# Fitting a nanobody to a bacterial PIN domain

A loop proline, touched by several nanobody side chains at once, is the landmark of this site on a bacterial PIN domain-containing protein. All structures here are models, and the effects on binding are computed estimates that no experiment has tested.

Target: MNYLLDTHAFIWLNGSPSRLSPRVTALCSDPAHTLWLSLVSVWEMQIKLRLGKLRLPAPLPTIISSQQTTNRIQLLSIELPHILMLDLLPDHHKDPFDRLLITQAQRESFILITNDPLIARYSVAVLW

Starting nanobody: EVQLVESGGGLVQAGGSLRLSCVASGIAISDLGLAWYRQPPGNERDWVATIQNGRTYYADSVKGRFTVSRDNAKNTLYLQMNSLEPEDTATYYCWDFERDIWGQGTLVTVSS

Folding the sequences together gives this model.
């Protein structure tokens, strides 16, 4: 199964894994599953770090590299269809990073790991 | 009141070693994130090393030469610095990530 982490799920996986649900924790340790981190989430974190709205205990590149080794996280590129599908996405007052994660999950048929109830309103498979 | 106090800095010859200490008072140090930064003269603070959840991370410029560690009984974070180079000259600060608290710094001067 392919799972796409939302931005906060990734941050918690790295630094505060106890804040993940038991279901998500079990999933992340199962080698039969593939965990994805979107470049959308990397971009969001980069912006928030520069604005002082996010703090990390080590530089972002170091954290990503460690997670690729430790949790076998795969990076998901942004493709043109991901962006163009935004025009078809209903408007439920979501930030643009979340909206792009949703279209990526829809396009790639990934299950989105999130506890955000607003994301559950979309036609996308979610898990928490 | 939580305070971090660095010590162990000084003058050392190139190729030498120093061990820096960062003693926390007012709270026990935790595994959630403790880091060393350094500020070379006339420059901004640069990240050196982090210890988090039993894992250690190092900047490329110090990898293999510096080791971060902790002693919970002494409430102390350490930075062992080996094979020192003149470019390592800086004021070294410890940082508690969770509380966003910095120490006052300890000066390290590496002579050629």
């Amino acid at each position: 199964m392919n799972y796409l982490l939302d931005t906060h799920a990734f941050i918690w996986l790295n630094g505060s894994p106890s804040r993940l649900s038991p279901r998500v924790t079990a999933l992340c340790s199962d080698p039969a599953h593939t965990l994805w981190l979107s470049l959308v989430s990397v971009w969001e974190m980069q912006i928030k770090l520069r604005l002082g709205k996010l703090r990390l205990p080590a530089p972002l590149p170091t954290i990503i590299s460690s997670q690729q080794t430790t949790n076998r996280i795969q990076l998901l590129s942004i493709e043109l269809p991901h962006i163009l599908m935004l025009d078809l996405l209903p408007d439920h007052h979501k930030d643009p990073f979340d909206r792009l994660l949703i279209t990526q999950a829809q396009r790639e048929s990934f299950i989105l790991i999130t506890n955000d109830p607003l994301i559950a309103r979309y036609s996308v498979a979610v898990l928490w | 009141e939580v305070q971090l106090v660095e010590s162990g800095g000084g003058l050392v010859q190139a190729g030498g070693s120093l061990r820096l200490s960062c003693v926390a008072s007012g709270i026990a140090i935790s595994d959630l994130g403790l880091a060393w930064y350094r500020q070379p003269p006339g420059n901004e603070r640069d990240w050196v090393a982090t210890i988090q959840n039993g894992r250690t991370y190092y900047a490329d410029s110090v990898k293999g030469r510096f080791t971060v560690s902790r002693d919970n009984a002494k409430n102390t974070l350490y930075l062992q610095m080996n094979s020192l180079e003149p470019e390592d000259t800086a004021t070294y600060y410890c940082w508690d990530f969770e509380r966003d608290i910095w120490g006052q710094g300890t000066l390290v001067t590496v002579s050629s």

Numbering runs sequentially along each chain, not by an antibody scheme. The proline is target P57, and binder T50, Q52 and F97 rest against it. Nearby, target R55 forms a salt bridge with binder D100. The binder's CDR2 also reaches target G15 and the helix bearing target T62 and S66. Each trial mutates the current lead, initially this design, and is compared with it.

## Around the proline loop

Trial 1 makes F97W+D100M in CDR3, and predicted affinity decreases sharply. In the lead, F97 lies against target R55, L56 and P57, while D100 pairs with that arginine's charge. Tryptophan needs more room, and methionine cannot form a salt bridge. The variant has no reliable pose, so neither mutation can be singled out.

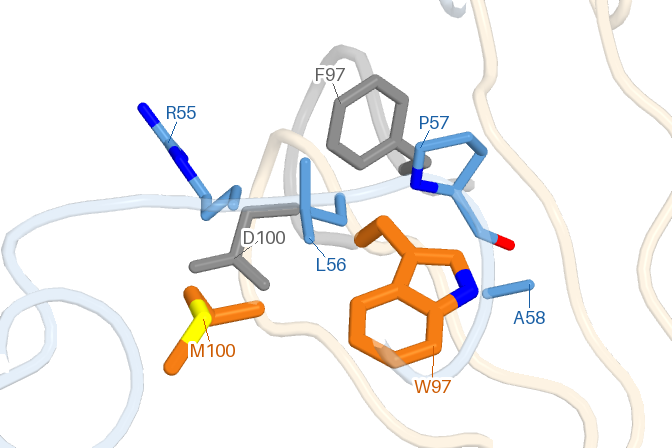
F97W+D100M beside target R55, L56 and P57, with old side chains gray, new ones orange and target residues blue. Each close-up shows one of several predicted models, with close polar atoms joined by dashes; some don't hold up in repeat predictions, and the text doesn't count them.

Trial 2, G33W+T50L+F97E, ranks far lower. G33 in CDR1 only grazes target P57, whereas T50 in CDR2 hydrogen-bonds to its backbone. The model cannot place the variant with confidence. Added bulk, a lost hydroxyl and a charge beside the nonpolar proline ring are all plausible costs.

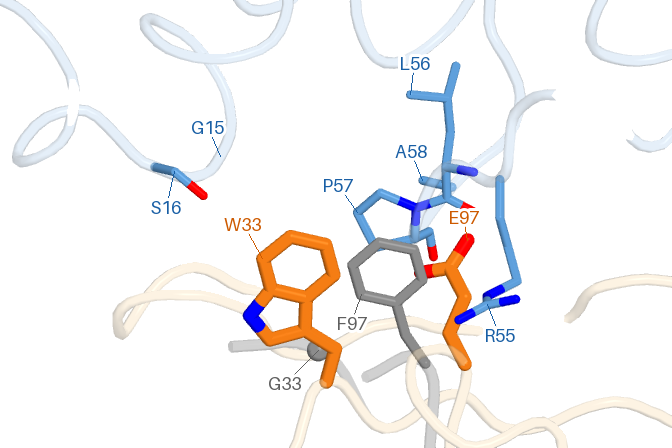
F97E and G33W laid onto the earlier pose, near target G15, R55 and P57.

## CDR2 and the flanking helices

With R55M+Y57F in trial 3, the modelled interaction gets weaker. Binder F57 covers target T62 and S66 as the tyrosine does, but M55 gives up the arginine's hydrogen bond to target T70 and finds no lasting replacement. That loss seems the likelier cause.

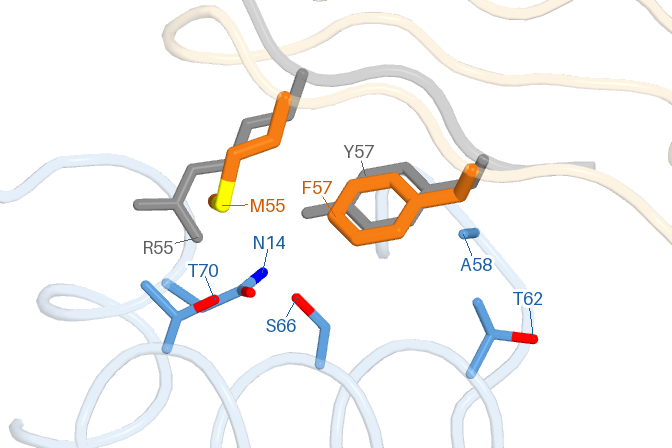
Y57F and R55M with target T62, S66 and T70.

Trial 4 combines Q52H+E98L+D100L and ranks far below the current lead. Binder Q52 normally leans on target P57, while E98, through its backbone, and D100 engage target R55. No dependable pose emerges. Removing two CDR3 acids near an arginine could be costly, though the histidine may also contribute.

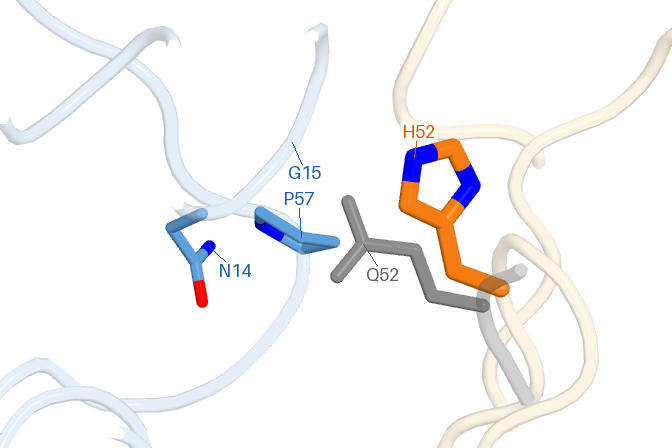
Q52H superimposed on the earlier pose, with target N14, G15 and P57.

Trial 5 makes Q52N+N53F+Y57W, and predicted affinity increases. The shorter N52 stays against target P57 and hydrogen-bonds to the backbone of N14 and G15. Binder position 53 trades its bond to G15 for packing on target P17, a pairing that suits an aromatic ring. W57 keeps contact with target T62, reaches P57 and A58, and hydrogen-bonds to S66. Binder E98 also gains a bond to target S16. Credit cannot be divided, and all three mutations enter the current lead.

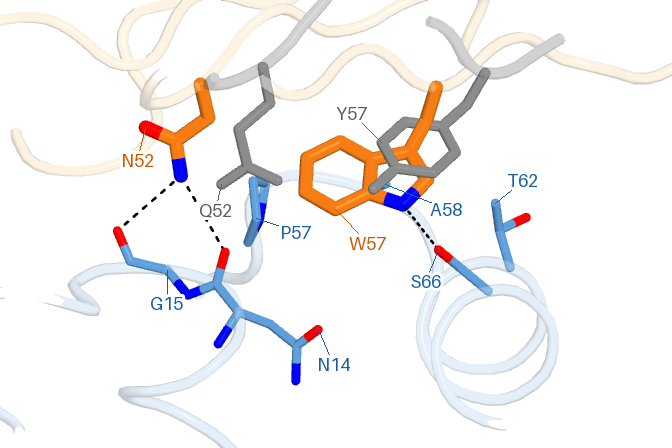
Y57W and Q52N among target N14, G15, P57, T62 and S66.

In trial 6, R55G+E98A makes the modelled interaction much weaker. In the lead, binder R55 now hydrogen-bonds to target N14, and E98 to target S16. Neither replacement has a side chain able to make such a bond, which may explain why the variant's placement is uncertain.

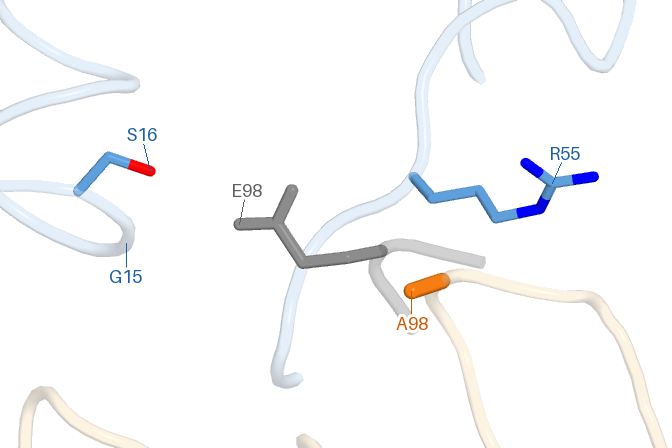
E98A near target G15, S16 and R55.

Trial 7, F53V+R55G, ranks much lower. Valine still touches target P17, but glycine loses the bond to target N14. The unchanged binder N52 also lets go of target G15 and P57, suggesting that these CDR2 residues help position one another.

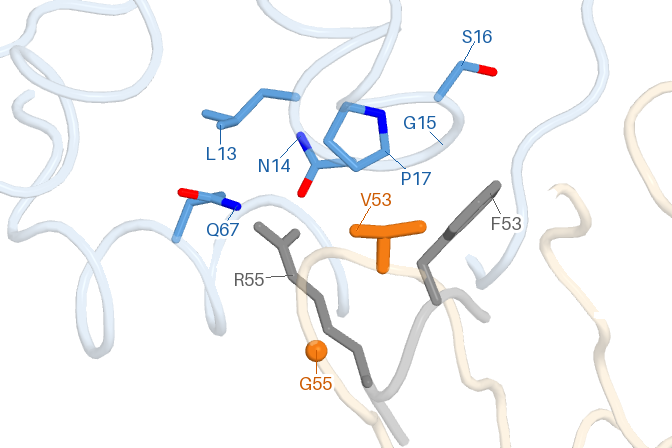
R55G and F53V with target N14, G15 and P17.

For N52P+R55Q in trial 8, predicted affinity decreases. Proline, which cannot donate a hydrogen bond, loses the bonds to the target backbone and merely brushes N14. Q55 bonds to target S66 and T70 instead of N14. Binder W57 picks up target I63, while F97 stops packing against target R55. The new contacts apparently fail to repay the losses.

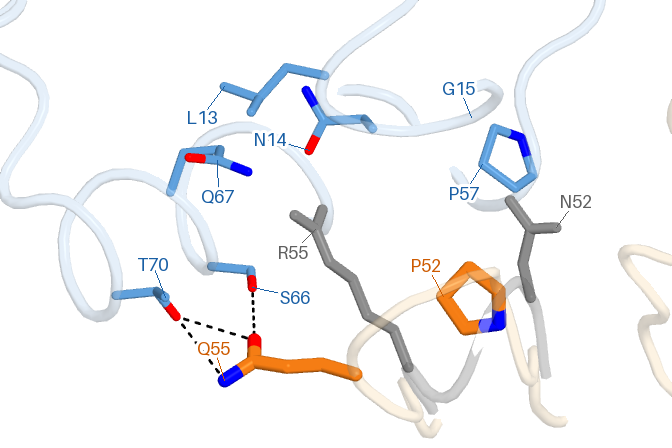
R55Q and N52P with target N14, G15, S66 and T70.

## The aromatic contacts and their neighbours

Trial 9 introduces F53G+R55K+F97N, and the modelled interaction gets far weaker. G53 leaves target P17 uncovered, and K55, though still positive, only skims target L13, N14 and Q67. N97 keeps the backbone hydrogen bond to target R55 but loses the ring's packing across G15, R55, L56 and P57. Preserving charge and a backbone bond seems insufficient.

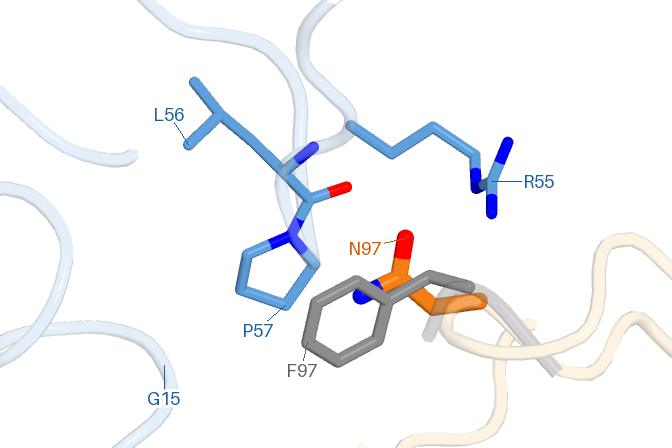
F97N facing target G15, R55, L56 and P57.

Trial 10, F53I+R55N+W57Y, brings a large decrease in predicted affinity. Neither I53 nor N55 holds a stable contact. Y57 lies on target A58, T62 and S66, but lacks the tryptophan's reach to the proline and its bond to S66. Binder N52 again releases target G15 and P57, so the loosening appears to spread through CDR2.

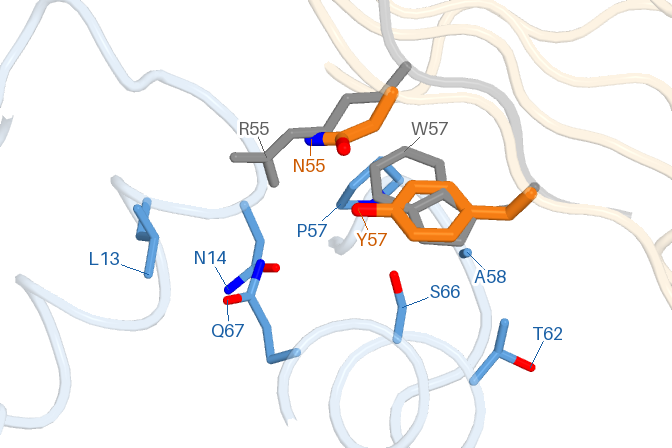
W57Y and R55N with target N14, P57, A58, T62 and S66.

T50V+F53I+D100G, in trial 11, ranks far lower. The original residues meet target P57, P17 and R55, respectively. Valine resembles threonine in shape but lacks the hydroxyl for bonding to the proline's backbone. With the pose unresolved, that loss cannot be separated from removing the ring and the acid.

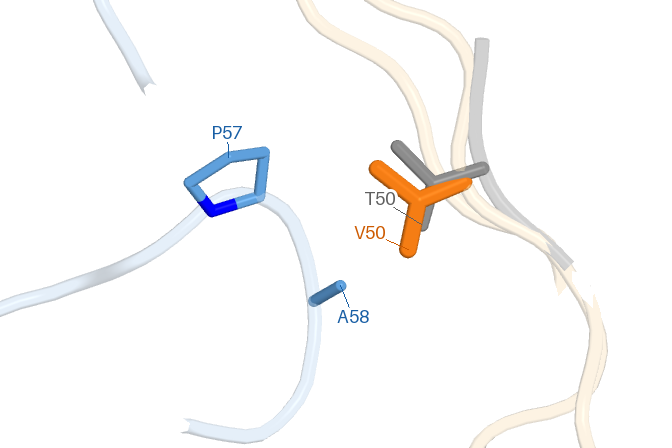
T50V overlaid on the earlier pose beside target P57 and A58.

Trial 12 makes A35Y+F53Q+W57Y, and predicted affinity decreases steeply. A35 in CDR1 sits just within reach of target P57, so tyrosine might crowd it. The other mutations remove the ring on target P17 and shrink the one beside S66. The model settles on no trustworthy arrangement against which to check these ideas.

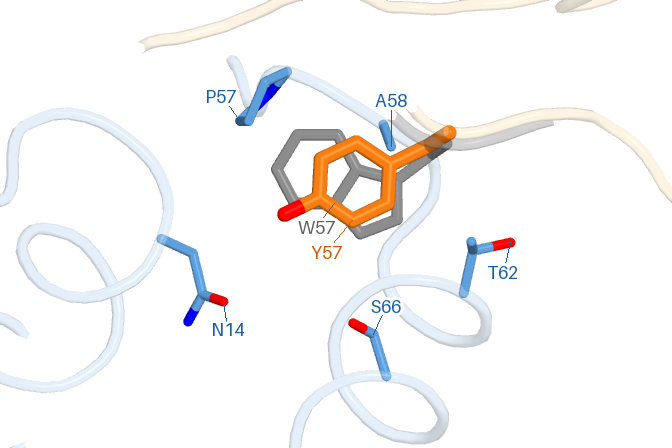
W57Y laid onto the earlier pose, with target P57, A58, T62 and S66.

## Where CDR2 and CDR3 meet target G15

Trial 13 makes N52G+F97W, and the modelled interaction gets stronger. G52 surrenders the asparagine's contacts, but W97 now hydrogen-bonds to the backbone of target G15, rests on G15 and P57, and keeps its backbone bond to target R55. Binder F53 gains target G15, and W57 gains target I63. Glycine may free space for the larger ring. F97W also appears in trial 1, alongside Q52 and M100, so its value may depend on context. Both mutations join the current lead.

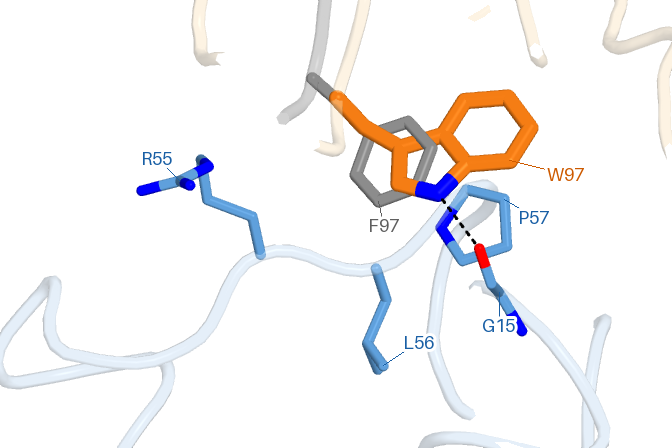
F97W with target G15, R55, L56 and P57.

Trial 14, W57Y+W97N+D100Q, ranks far beneath this lead. It replaces both tryptophans that touch target P57, which also bond to target S66 and G15, and neutralizes the acid beside target R55. Lost aromatic surface is a reasonable suspect, but the variant's pose is too uncertain to show new contacts.

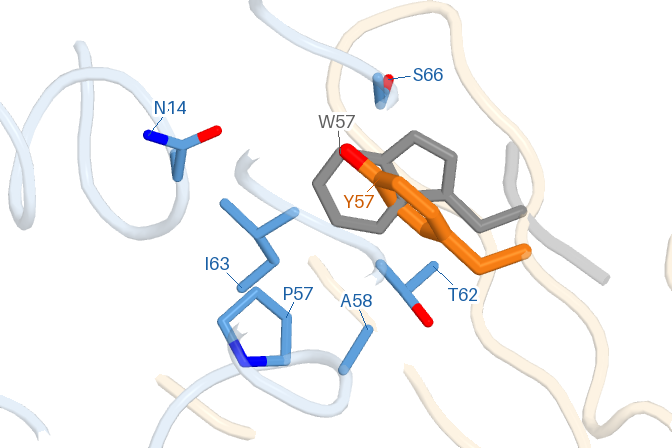
W57Y near target P57, A58, I63 and S66.

With F53N+R55Y in trial 15, predicted affinity decreases. In the lead, F53 covers target G15 and P17, while binder R55 bonds to the backbone of target L13 and lies along N14. Both replacements only graze P17. Binder W57 gains target N14, and W97 gains packing on target R55 and L56 but loses its bond to G15. Again, extra packing elsewhere does not seem to compensate.

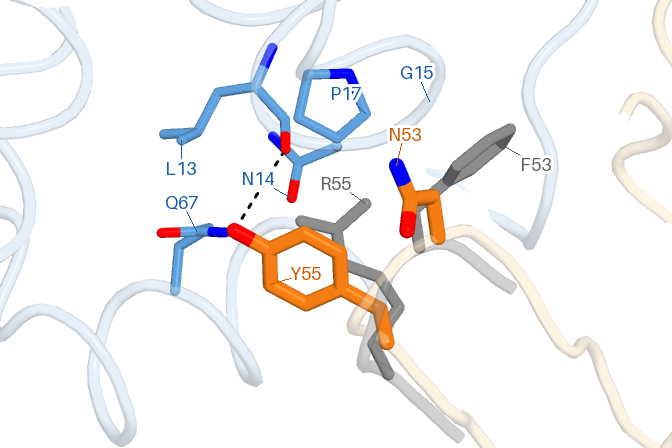
R55Y and F53N beside target L13, N14, G15 and P17.

Trial 16 introduces F53D+W97R+E98R, and the modelled interaction gets much weaker. Charged groups replace the rings on target P17 and P57, and the glutamate bonded to target S16 becomes positive. No convincing pose results. Lost packing and repulsion from target R55 are possible causes.

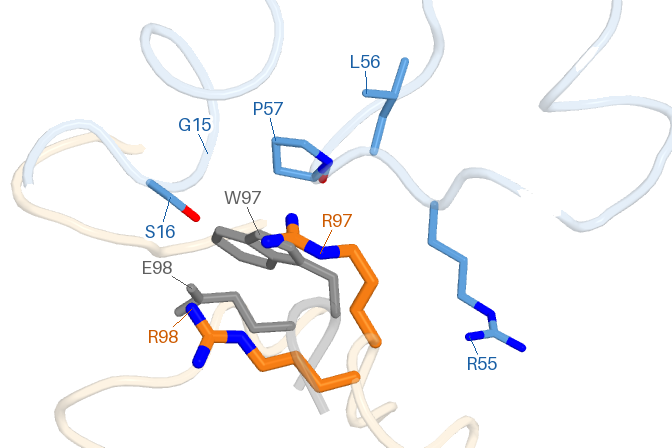
W97R and E98R with target G15, S16, R55 and P57.

## The whole interface

The best design comes from trial 13 and ranks far higher than the start, differing from it by Q52G+N53F+Y57W+F97W.

Final nanobody: EVQLVESGGGLVQAGGSLRLSCVASGIAISDLGLAWYRQPPGNERDWVATIGFGRTWYADSVKGRFTVSRDNAKNTLYLQMNSLEPEDTATYYCWDWERDIWGQGTLVTVSS

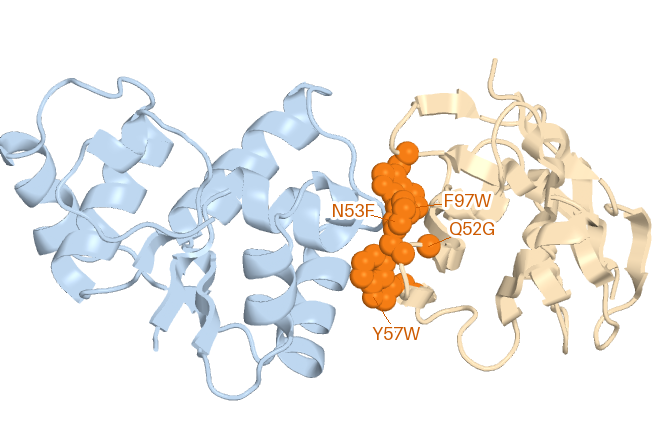
The final complex, with the target pale blue, the binder pale orange and side chains that differ from the start as orange spheres.

The predictions favor aromatic rings against the target's prolines: binder F53 on P17, and W57 and W97 on P57. Each tryptophan adds a hydrogen bond, to target S66 and the G15 backbone respectively, and W97 is favored together with glycine at binder position 52. Framework W47, never mutated, covers target A58, P59 and T62.

Around these rings, the predictions favor keeping the polar residues: binder T50 for the backbone of target P57, the long R55 for target L13 and N14, E98 for target S16, and D100 beside target R55. Every variant that changes one of them ranks lower, although always with other mutations present. With that same caution, the models argue against bulk at binder positions 33 and 35, small or charged replacements for the rings, and loss of the CDR3 acids.